Q: What surface of the target does this binder cover?

A: The target is a bacterial DUF2237 domain-containing protein, and the binder is an antibody Fv. It covers the target's C-terminal loop, which mixes hydrophobic residues with aspartates, along with the end of the preceding helix and an adjoining patch of loop and strand. All structures and effects described here come from a prediction model, and real binding may differ.

Q: The target sequence is: MPERTPDRGRDRGRDRNVLGGPLEECGTDPLTGFYRDGCCTTGDADLGRHTICAVVTAEFLQHQRSIGNDLSTPAPHFRFPGLKPGDRWCVTAANWLRAHQDGFAAPVVLAATHQRTLDVVPLEVLESYAVDVPDDLAGL

The starting heavy-chain and light-chain sequences are: VH: QVQLQQSGPDVVRPGVSVKISCKGSGYTFTDSYMHWVKQSHAKSLEWIGVIDPEKDEIKYNQKFKGKAAITVDKSSSTAYLELARLTSEDSAIYYCASVITSNLEIYWGQGTSVTVSS VL: DIVLTQSPATLSVTPGDSVSLSCRASQTVYFKFHWYQQKSHESPRLLIKYGFMLESGIPSRFSGSGSGTDFTLSINSVETEDFGMYFCQQFFGLPRTFGAGTKLELK

Co-folded model of the target and the binder:
């Protein structure tokens, strides 16, 4: 049985991550993505650019609330469950960048972060917060 | 199951060199980075360096340049740490540690004790 | 070199106590940071990845928080098996560096 998703143009198999590979799933518990399909896909309807797969932290959630983006309170009418620390969620690139500039950015999953993020946030910045990057090979 | 098996303990005289081995098994050796770490008496941990076996690319902690040489033998899936011109300050436990590129898991060898004694 | 300063050097506790161990970096390491446990005569054991992610097989009484320059390892209700050394480690810069460790011991 197909899951409910908003209209969008093309198959998500065409979407690429910030590393140039196929866009991977961000998370399904909670079910994330602008289209609520578990992926940080984007399109013309996604004005906010919900393209960054973040692993939210308490600090990030508190920061987002302080700038008027309450990610902790459920909003069922928008299929938004409210987030807890450790949840994976497709956050807007601009709000994530604001958090980075303020010192509160959440870690990111680069393989699940849509390449359109690079229109807003440089890859070098994203790499500093990555928890899945293959070049974390020196992560000893 | 991934294992890193290090060579046995060495007791050596000052001025000689020693070569420690670290054999990896249970994974593709070139799908990893191999690190070496020194643990001095009283718990101090120091990073010695890392080798990428695929590219034969090595990075050293500057403190260990001239003291340590890291090599690999890809055919035997074995990394080596050679320590030159040993002094009592080189007495320590030496660990290898592997970071596997496909899943970012970290595995440590059991450690090799080197004792420099006159 | 990025210096990691751990405090306290020694923490004496009774089983059942909850404790926090601190590690401060001389410059931001973002989330490129691990916590290790080392018991006597053993190799280091990874506890917490990236400052906050619990390693598989580690009891849930362990948790990590912080980012950038200030990191905390918390142990809720210490058990006798938890006594030993705890090291922080950064992998943002070269050379990789470790803290001097915190010894957790029975009071």
């Amino acid at each position: 049985m197909p899951e409910r998703t908003p209209d969008r143009g093309r198959d998500r198999g065409r979407d690429r991550n910030v590393l140039g590979g196929p866009l991977e799933e961000c998370g399904t518990d909670p079910l994330t993505g602008f289209y609520r399909d578990g992926c940080c896909t984007t399109g013309d309807a996604d004005l906010g650019r919900h393209t960054i797969c973040a692993v939210v932290t308490a600090e990030f959630l508190q920061h987002q609330r302080s700038i008027g983006n309450d990610l902790s309170t459920p909003a069922p009418h928008f299929r938004f469950p409210g987030l807890k620390p450790g949840d994976r969620w497709c956050v807007t690139a601009a709000n994530w960048l604001r958090a980075h500039q303020d010192g509160f950015a959440a870690p990111v999953v680069l393989a699940a972060t849509h390449q359109r993020t690079l229109d807003v946030v440089p890859l070098e910045v994203l790499e500093s917060y990555a928890v899945d990057v293959p070049d974390d090979l020196a992560g000893l | 199951q991934v294992q890193l098996q290090q060579s046995g303990p060495d007791v050596v005289r000052p001025g000689v060199s020693v070569k420690i081995s670290c054999k990896g098994s249970g994974y593709t050796f070139t799908d990893s980075y191999m690190h070496w770490v020194k643990q001095s008496h009283a718990k101090s941990l120091e990073w010695i360096g890392v080798i990428d076996p695929e590219k034969d690319e090595i990075k050293y902690n500057q403190k260990f340049k001239g003291k340590a040489a890291i090599t690999v033998d890809k055919s035997s899936s074995t990394a080596y740490l050679e320590l030159a011109r040993l002094t009592s300050e080189d007495s320590a436990i030496y660990y290898c540690a592997s970071v596997i590129t496909s899943n970012l898991e970290i595995y440590w060898g059991q450690g090799t004790s080197v004792t420099v004694s006159s | 070199d990025i210096v990691l300063t751990q405090s306290p050097a020694t923490l004496s506790v009774t089983p059942g106590d909850s404790v926090s161990l601190s590690c401060r970096a001389s410059q931001t390491v973002y989330f490129k940071f691990h916590w290790y446990q080392q018991k006597s005569h053993e190799s280091p054991r990874l506890l917490i990845k990236y400052g906050f992610m619990l390693e598989s097989g580690i009891p849930s009484r362990f948790s990590g928080s912080g980012s950038g320059t200030d990191f905390t390892l918390s142990i809720n209700s210490v058990e006798t098996e938890d006594f030993g050394m705890y090291f922080c480690q950064q992998f943002f810069g070269l050379p990789r560096t470790f803290g001097a460790g915190t010894k957790l011991e029975l009071k």

How do we keep track of residues and variants?

A: Numbering runs sequentially along each chain, without an antibody numbering scheme. Each variant is built on the best design so far, the incumbent, and compared with it.

Q: Heavy-chain Leu104, in CDR-H3, rests against target Asp132, Val133 and Pro134. Is predicted binding lower or higher after L104G?

A: Neither; it is essentially the same, and the starting design remains the incumbent. Glycine only grazes target Pro134, while light-chain Phe52 gains contact with target Val131. The leucine's packing appears dispensable in this design.

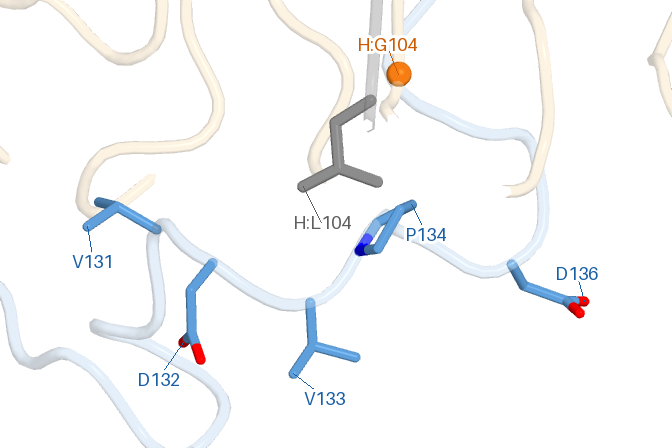
Heavy-chain L104G is shown near target Val131 to Pro134 and Asp136, with the old side chain gray, the new residue orange and the target blue. In every panel, a dashed line is a polar contact in that particular model; the text follows the consensus of the predictions, so the two can differ.

Q: Light-chain Arg96, in CDR-L3, just brushes target Gly139 and Leu140. True or false: R96Y weakens predicted binding.

A: False; predicted binding barely shifts, and the edit is left behind. Tyrosine skims target Leu137, Ala138 and Gly139. Elsewhere, heavy-chain His35 and light-chain Tyr36 gain hydrogen bonds to the target backbone, and light-chain His34 meets target Leu140, but these additions bring no evident benefit.

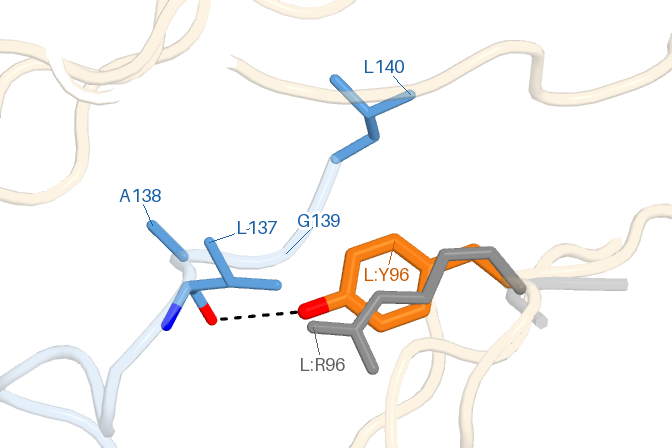
Light-chain R96Y is shown beside target Leu137 to Leu140.

Q: Heavy-chain Ala97 touches target Leu140, and light-chain Phe52, in CDR-L2, lies against target Val55 and Pro107. Is the variant combining A97D and F52I worth pursuing for binding?

A: Yes, it is predicted to bind better and becomes the incumbent. Heavy-chain Asp97 has no lasting target contact, and light-chain Ile52 keeps only target Pro107. The binder shifts position: heavy-chain Thr101 meets target Pro134, light-chain Phe91 trades target Gly139 for Asp135, and target Leu140 loses heavy-chain His35 but gains light-chain Leu94. This reseating may explain the gain, though neither edit can be credited alone.

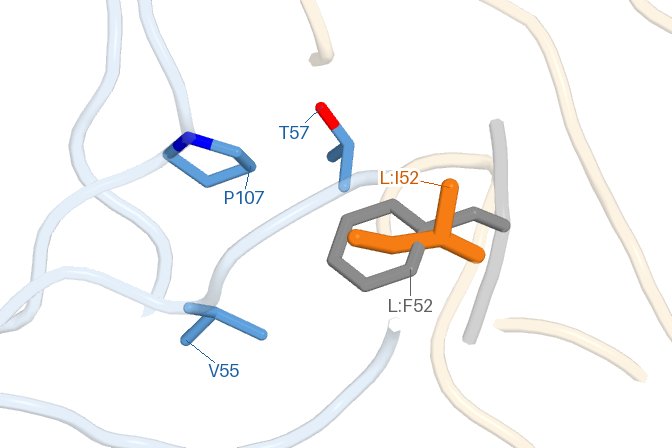
Light-chain F52I is shown with target Val55, Thr57 and Pro107.

Q: Heavy-chain Leu104 still lies along target Asp132, Val133 and Pro134. How should the L104W variant rank against the incumbent?

A: Below it in predicted binding, so leucine stays. Tryptophan keeps those partners and adds a hydrogen bond to the backbone of target Asp132. However, heavy-chain Thr101 loses target Pro134, and light-chain Phe91 loses target Asp135. Since glycine is tolerated in the starting design, excess bulk is a plausible cause.

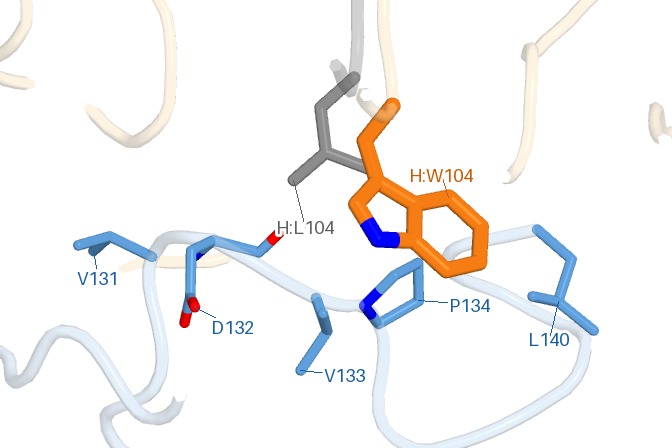
Heavy-chain L104W is shown with target Val131 to Pro134 and Leu140.

Q: In CDR-L1, light-chain Tyr30 contacts target Ser128 and Tyr129, and light-chain Phe31 contacts target Thr57, Pro107 and Tyr129. Which better describes the variant with Y30K and F31W: a stronger binder than the incumbent, or a weaker one?

A: A far weaker one in the prediction, and it is dropped. The binder cannot be placed reliably, so its new contacts are unknown. A larger ring might crowd this patch, or lysine might suit it poorly, but the effects cannot be separated.

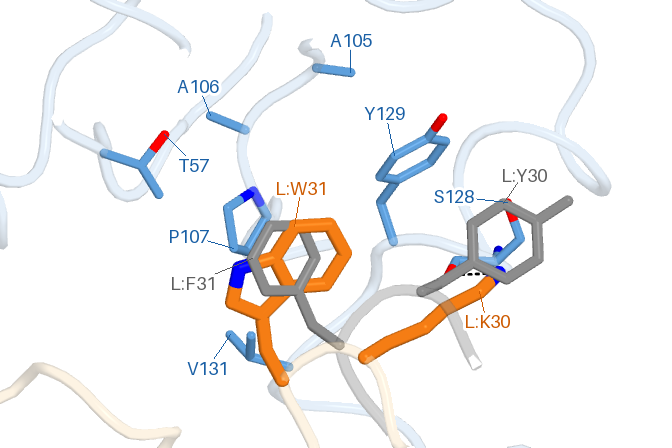
Light-chain Y30K and F31W are shown near target Thr57, Pro107, Ser128 and Tyr129.

Q: Light-chain Tyr50, in CDR-L2, sits against target Val131. Is binding lower or higher after Y50I?

A: Predicted binding is much lower, so tyrosine stays. No dependable arrangement of the complex emerges. This single edit suggests that hydrophobicity alone is insufficient here: a branched side chain may not replace the broad face of an aromatic ring.

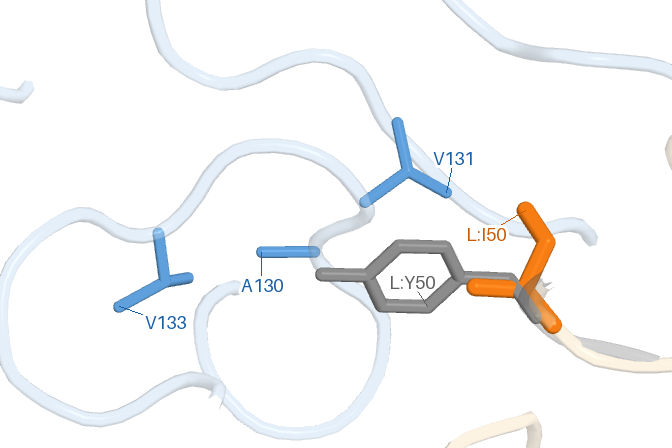
Light-chain Y50I is shown with target Ala130, Val131 and Val133.

Q: Heavy-chain Thr101, in CDR-H3, touches target Pro134. True or false: T101L makes the antibody a weaker binder.

A: False; its computed binding hardly moves, and the incumbent stands. Leucine touches the same proline, so the extra hydrocarbon apparently finds nothing more to grip.

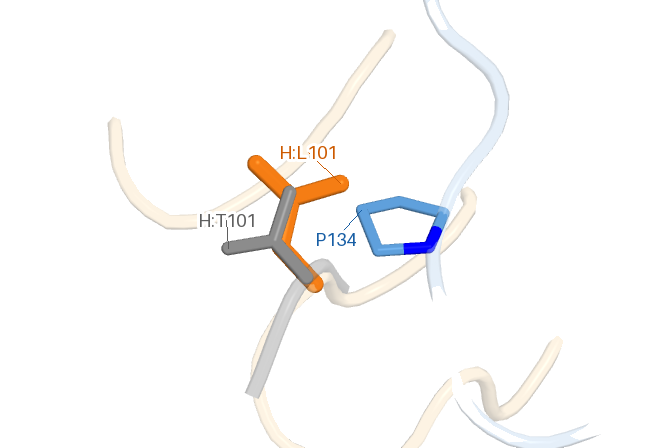
Heavy-chain T101L is shown beside target Pro134.

Q: Heavy-chain Val50, in CDR-H2, nestles against target Leu137. Is the V50Y variant worth pursuing for binding?

A: No, it is predicted to bind worse, and valine is retained. Tyrosine makes no consistent contact with the target, and heavy-chain Thr101 loses target Pro134. A compact hydrophobic side chain probably fits beside the target leucine more easily than a long ring with a polar tip.

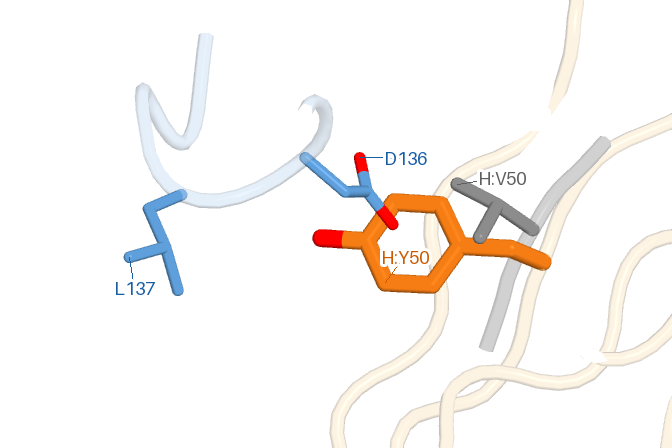
Heavy-chain V50Y is shown with target Asp136 and Leu137.

Q: Light-chain Tyr30 lies on target Ser128 and Tyr129, and light-chain Tyr50 on target Val131. Where should the variant with Y30S and Y50F rank against the incumbent?

A: Far below it in modelled binding, so neither edit is kept. Serine gives up the ring's packing for a hydrogen bond to the backbone of target Ser128, while phenylalanine still meets target Val131. Lost packing against target Tyr129, the missing hydroxyl at light-chain position 50, or both could be responsible.

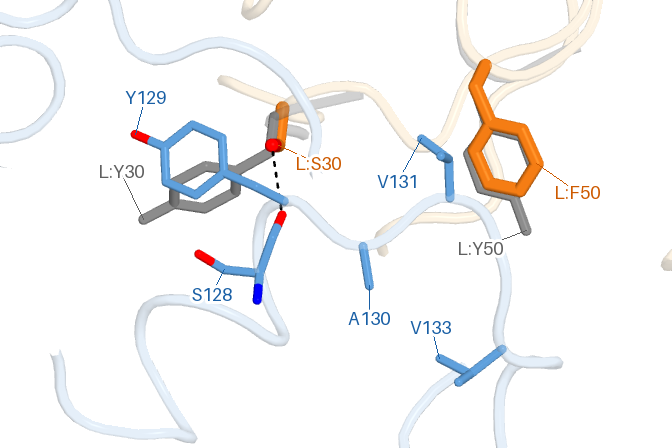
Light-chain Y30S and Y50F are shown with target Ser128 to Val131 and Val133.

Q: Heavy-chain Ile51, in CDR-H2, has no persistent contact with the target. Is the I51F variant a stronger binder than the incumbent, or a weaker one?

A: A weaker one, by prediction, and it is set aside. Phenylalanine does not engage the target either. Heavy-chain Tyr33 and His35 gain contacts near the target's C-terminus, while heavy-chain Thr101 loses target Pro134 and light-chain Leu94 loses target Leu140. The effect is presumably indirect, and these mixed changes do not explain it.

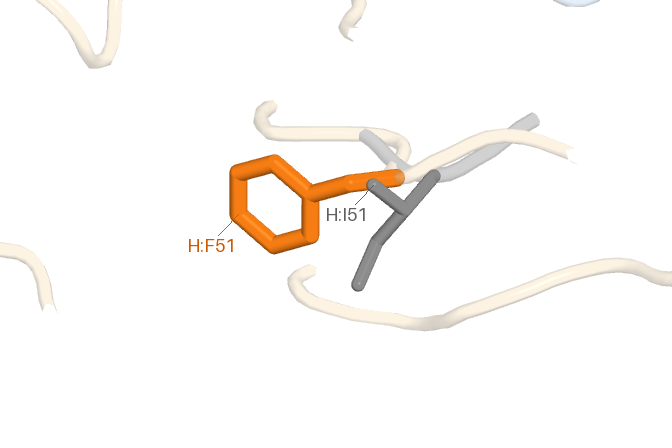
Heavy-chain I51F is shown, with no target residue near enough to draw.

Q: Light-chain Phe31 touches target Thr57, Pro107 and Tyr129, and light-chain Tyr50 touches target Val131. Is binding lower or higher after F31D with Y50R?

A: It is expected to be much lower, and the incumbent stays. The model settles on no trustworthy placement. Both edits put charges where rings meet largely nonpolar surface, which is probably costly, though each edit's share is unknown.

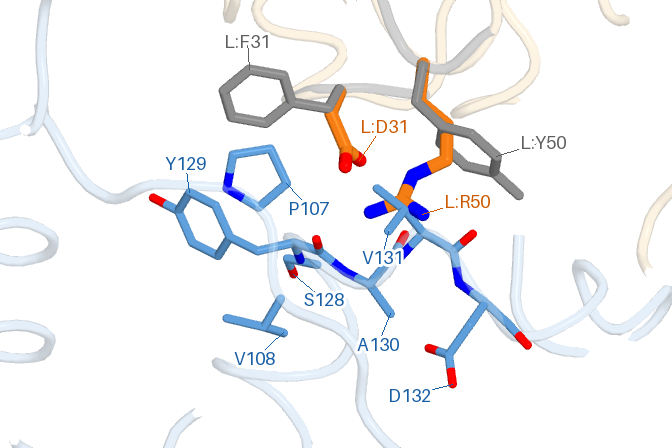
Light-chain F31D and Y50R are overlaid on the incumbent's pose near target Pro107, Tyr129 and Val131.

Q: Light-chain Tyr50 contacts target Val131, and light-chain Phe91, in CDR-L3, contacts target Asp135. True or false: Y50F with F91Y makes a weaker binder.

A: True, it is predicted to be weaker, and both edits are discarded. Light-chain Phe50 keeps target Val131, light-chain Tyr91 scarcely reaches target Asp135, and light-chain Met53 gains target Val55. One ring loses a hydroxyl and the other acquires one, and either change could account for the decline.

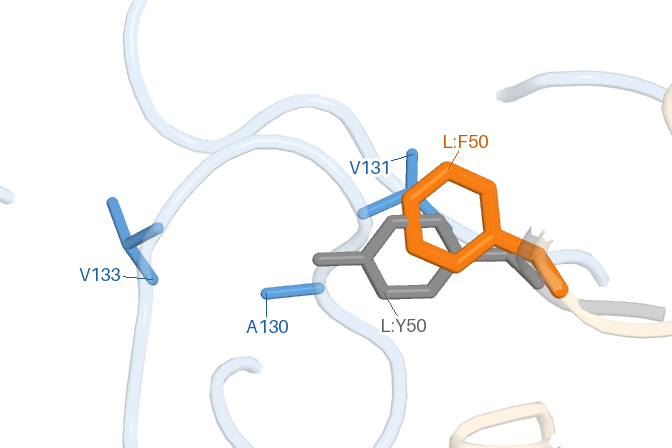
Light-chain Y50F is shown with target Ala130, Val131 and Val133.

Q: Light-chain Lys32 hydrogen-bonds to the backbone of target Glu127 and Ala130 and leans on target Ser128. Light-chain Gly93 has no regular target partner. Is the variant with K32N and G93L worth pursuing for binding?

A: No, it is predicted to bind far worse and is not kept. Its placement is too uncertain to read contacts from. Asparagine may lack the reach and charge to engage the carbonyls at the helix end, but replacing a flexible glycine could also distort CDR-L3.

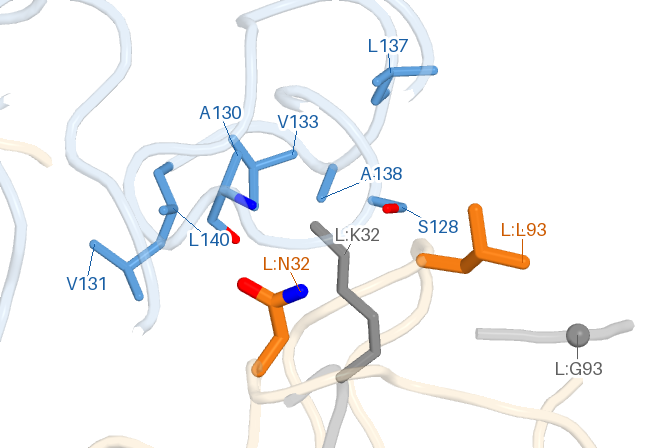
Light-chain K32N and G93L are shown near target Ser128, Ala130, Leu137 and Leu140.

Q: Heavy-chain Tyr33, in CDR-H1, rests on target Pro134 and Leu137, and heavy-chain Leu104 on target Asp132 to Pro134. How should the variant with Y33F and L104D rank?

A: Below the incumbent in predicted binding, so it goes no further. Heavy-chain Phe33 touches target Asp136 and Leu137, and heavy-chain Asp104 retains only target Pro134. Light-chain Tyr50 gains a hydrogen bond to the backbone of target Val133. A negative charge beside this acidic loop may be unfavorable, although the lost hydroxyl could matter too.

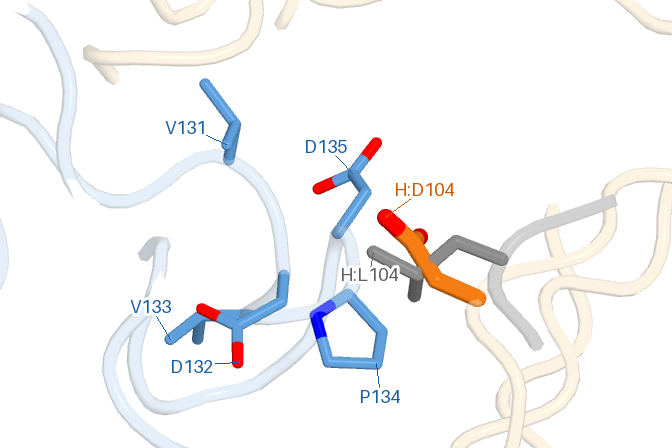
Heavy-chain L104D is shown along target Val131 to Asp135.

Q: Heavy-chain Tyr33 meets target Pro134 and Leu137, while light-chain Lys32 touches target Ser128 and bonds to the backbone of target Glu127 and Ala130. Do Y33N and K32Q together give a stronger binder or a weaker one?

A: A much weaker one, as modelled, and the incumbent holds. Heavy-chain Asn33 swaps its packing for a hydrogen bond to the backbone of target Asp135, and light-chain Gln32 keeps only the bond to target Ala130. Target Asp135 gains heavy-chain His35 and Val99 but loses light-chain Phe91, and heavy-chain Leu104 loses target Val133. The new contacts apparently cannot make up for losing the ring, the charge, or both.

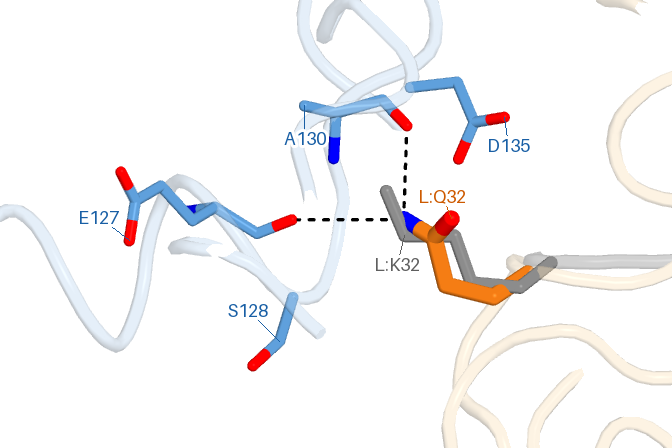
Light-chain K32Q is shown with target Glu127, Ser128, Ala130 and Asp135.

Q: Light-chain Tyr30 sits against target Ser128 and Tyr129. Is binding lower or higher after Y30N?

A: Predicted binding is higher, and this variant becomes the incumbent. Asparagine hydrogen-bonds to both the backbone and side chain of target Ser128 while still touching target Tyr129. That combination, which serine does not achieve in its paired variant, probably explains the gain. Heavy-chain Thr101 loses target Pro134 here too, so that loss alone is a poor explanation for earlier declines.

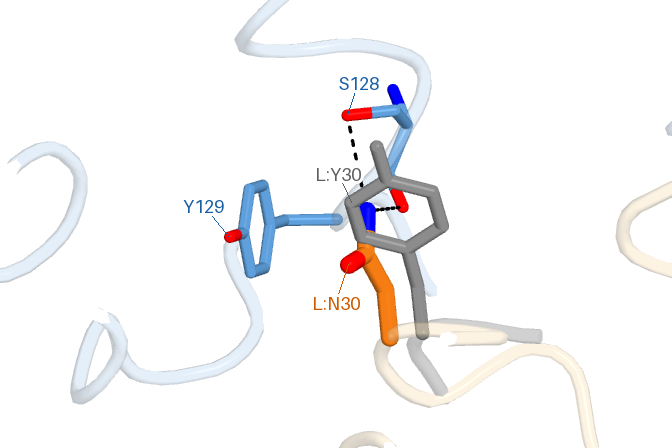
Light-chain Y30N is shown with target Ser128 and Tyr129.

Q: Which design is best overall?

A: The one carrying heavy-chain A97D with light-chain F52I and Y30N. It is predicted to bind far better than the start, with a confidently modelled interface.

Its sequences are: VH: QVQLQQSGPDVVRPGVSVKISCKGSGYTFTDSYMHWVKQSHAKSLEWIGVIDPEKDEIKYNQKFKGKAAITVDKSSSTAYLELARLTSEDSAIYYCDSVITSNLEIYWGQGTSVTVSS VL: DIVLTQSPATLSVTPGDSVSLSCRASQTVNFKFHWYQQKSHESPRLLIKYGIMLESGIPSRFSGSGSGTDFTLSINSVETEDFGMYFCQQFFGLPRTFGAGTKLELK

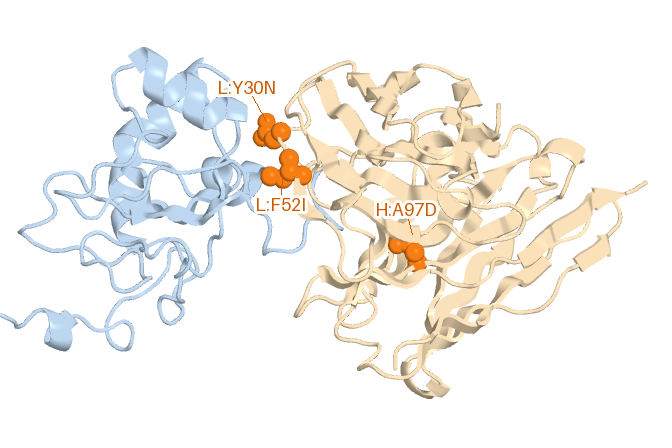
The whole final complex is shown with the target pale blue, the binder pale orange and the side chains that differ from the start as orange spheres.

Q: What does this target want from a binder?

A: At the target's helix end, the predictions favor well-placed hydrogen bonds: light-chain Asn30 to target Ser128, and light-chain Lys32 to the backbone of target Glu127 and Ala130. In the final design, that lysine also forms a salt bridge with target Asp135.

On nonpolar surfaces, they favor light-chain Tyr50 against target Val131 and compact heavy-chain Val50 against target Leu137. Rings also seem suitable at light-chain Phe31, over target Pro107 and Tyr129, and heavy-chain Tyr33, over target Pro134 and Leu137. Evidence for those two rings and the lysine comes only from paired edits, and heavy-chain Asp97 and light-chain Ile52 are likewise favored only as a pair. Heavy-chain His35 and light-chain Arg96 add hydrogen bonds to target Asp136 in the final model.

The predictions argue against bulky rings at heavy-chain positions 50, 51 and 104, and against removing the ring at light-chain position 50. More tentatively, they disfavor charges on the nonpolar patches, an acid beside the acidic loop, and shorter, neutral replacements for light-chain Lys32.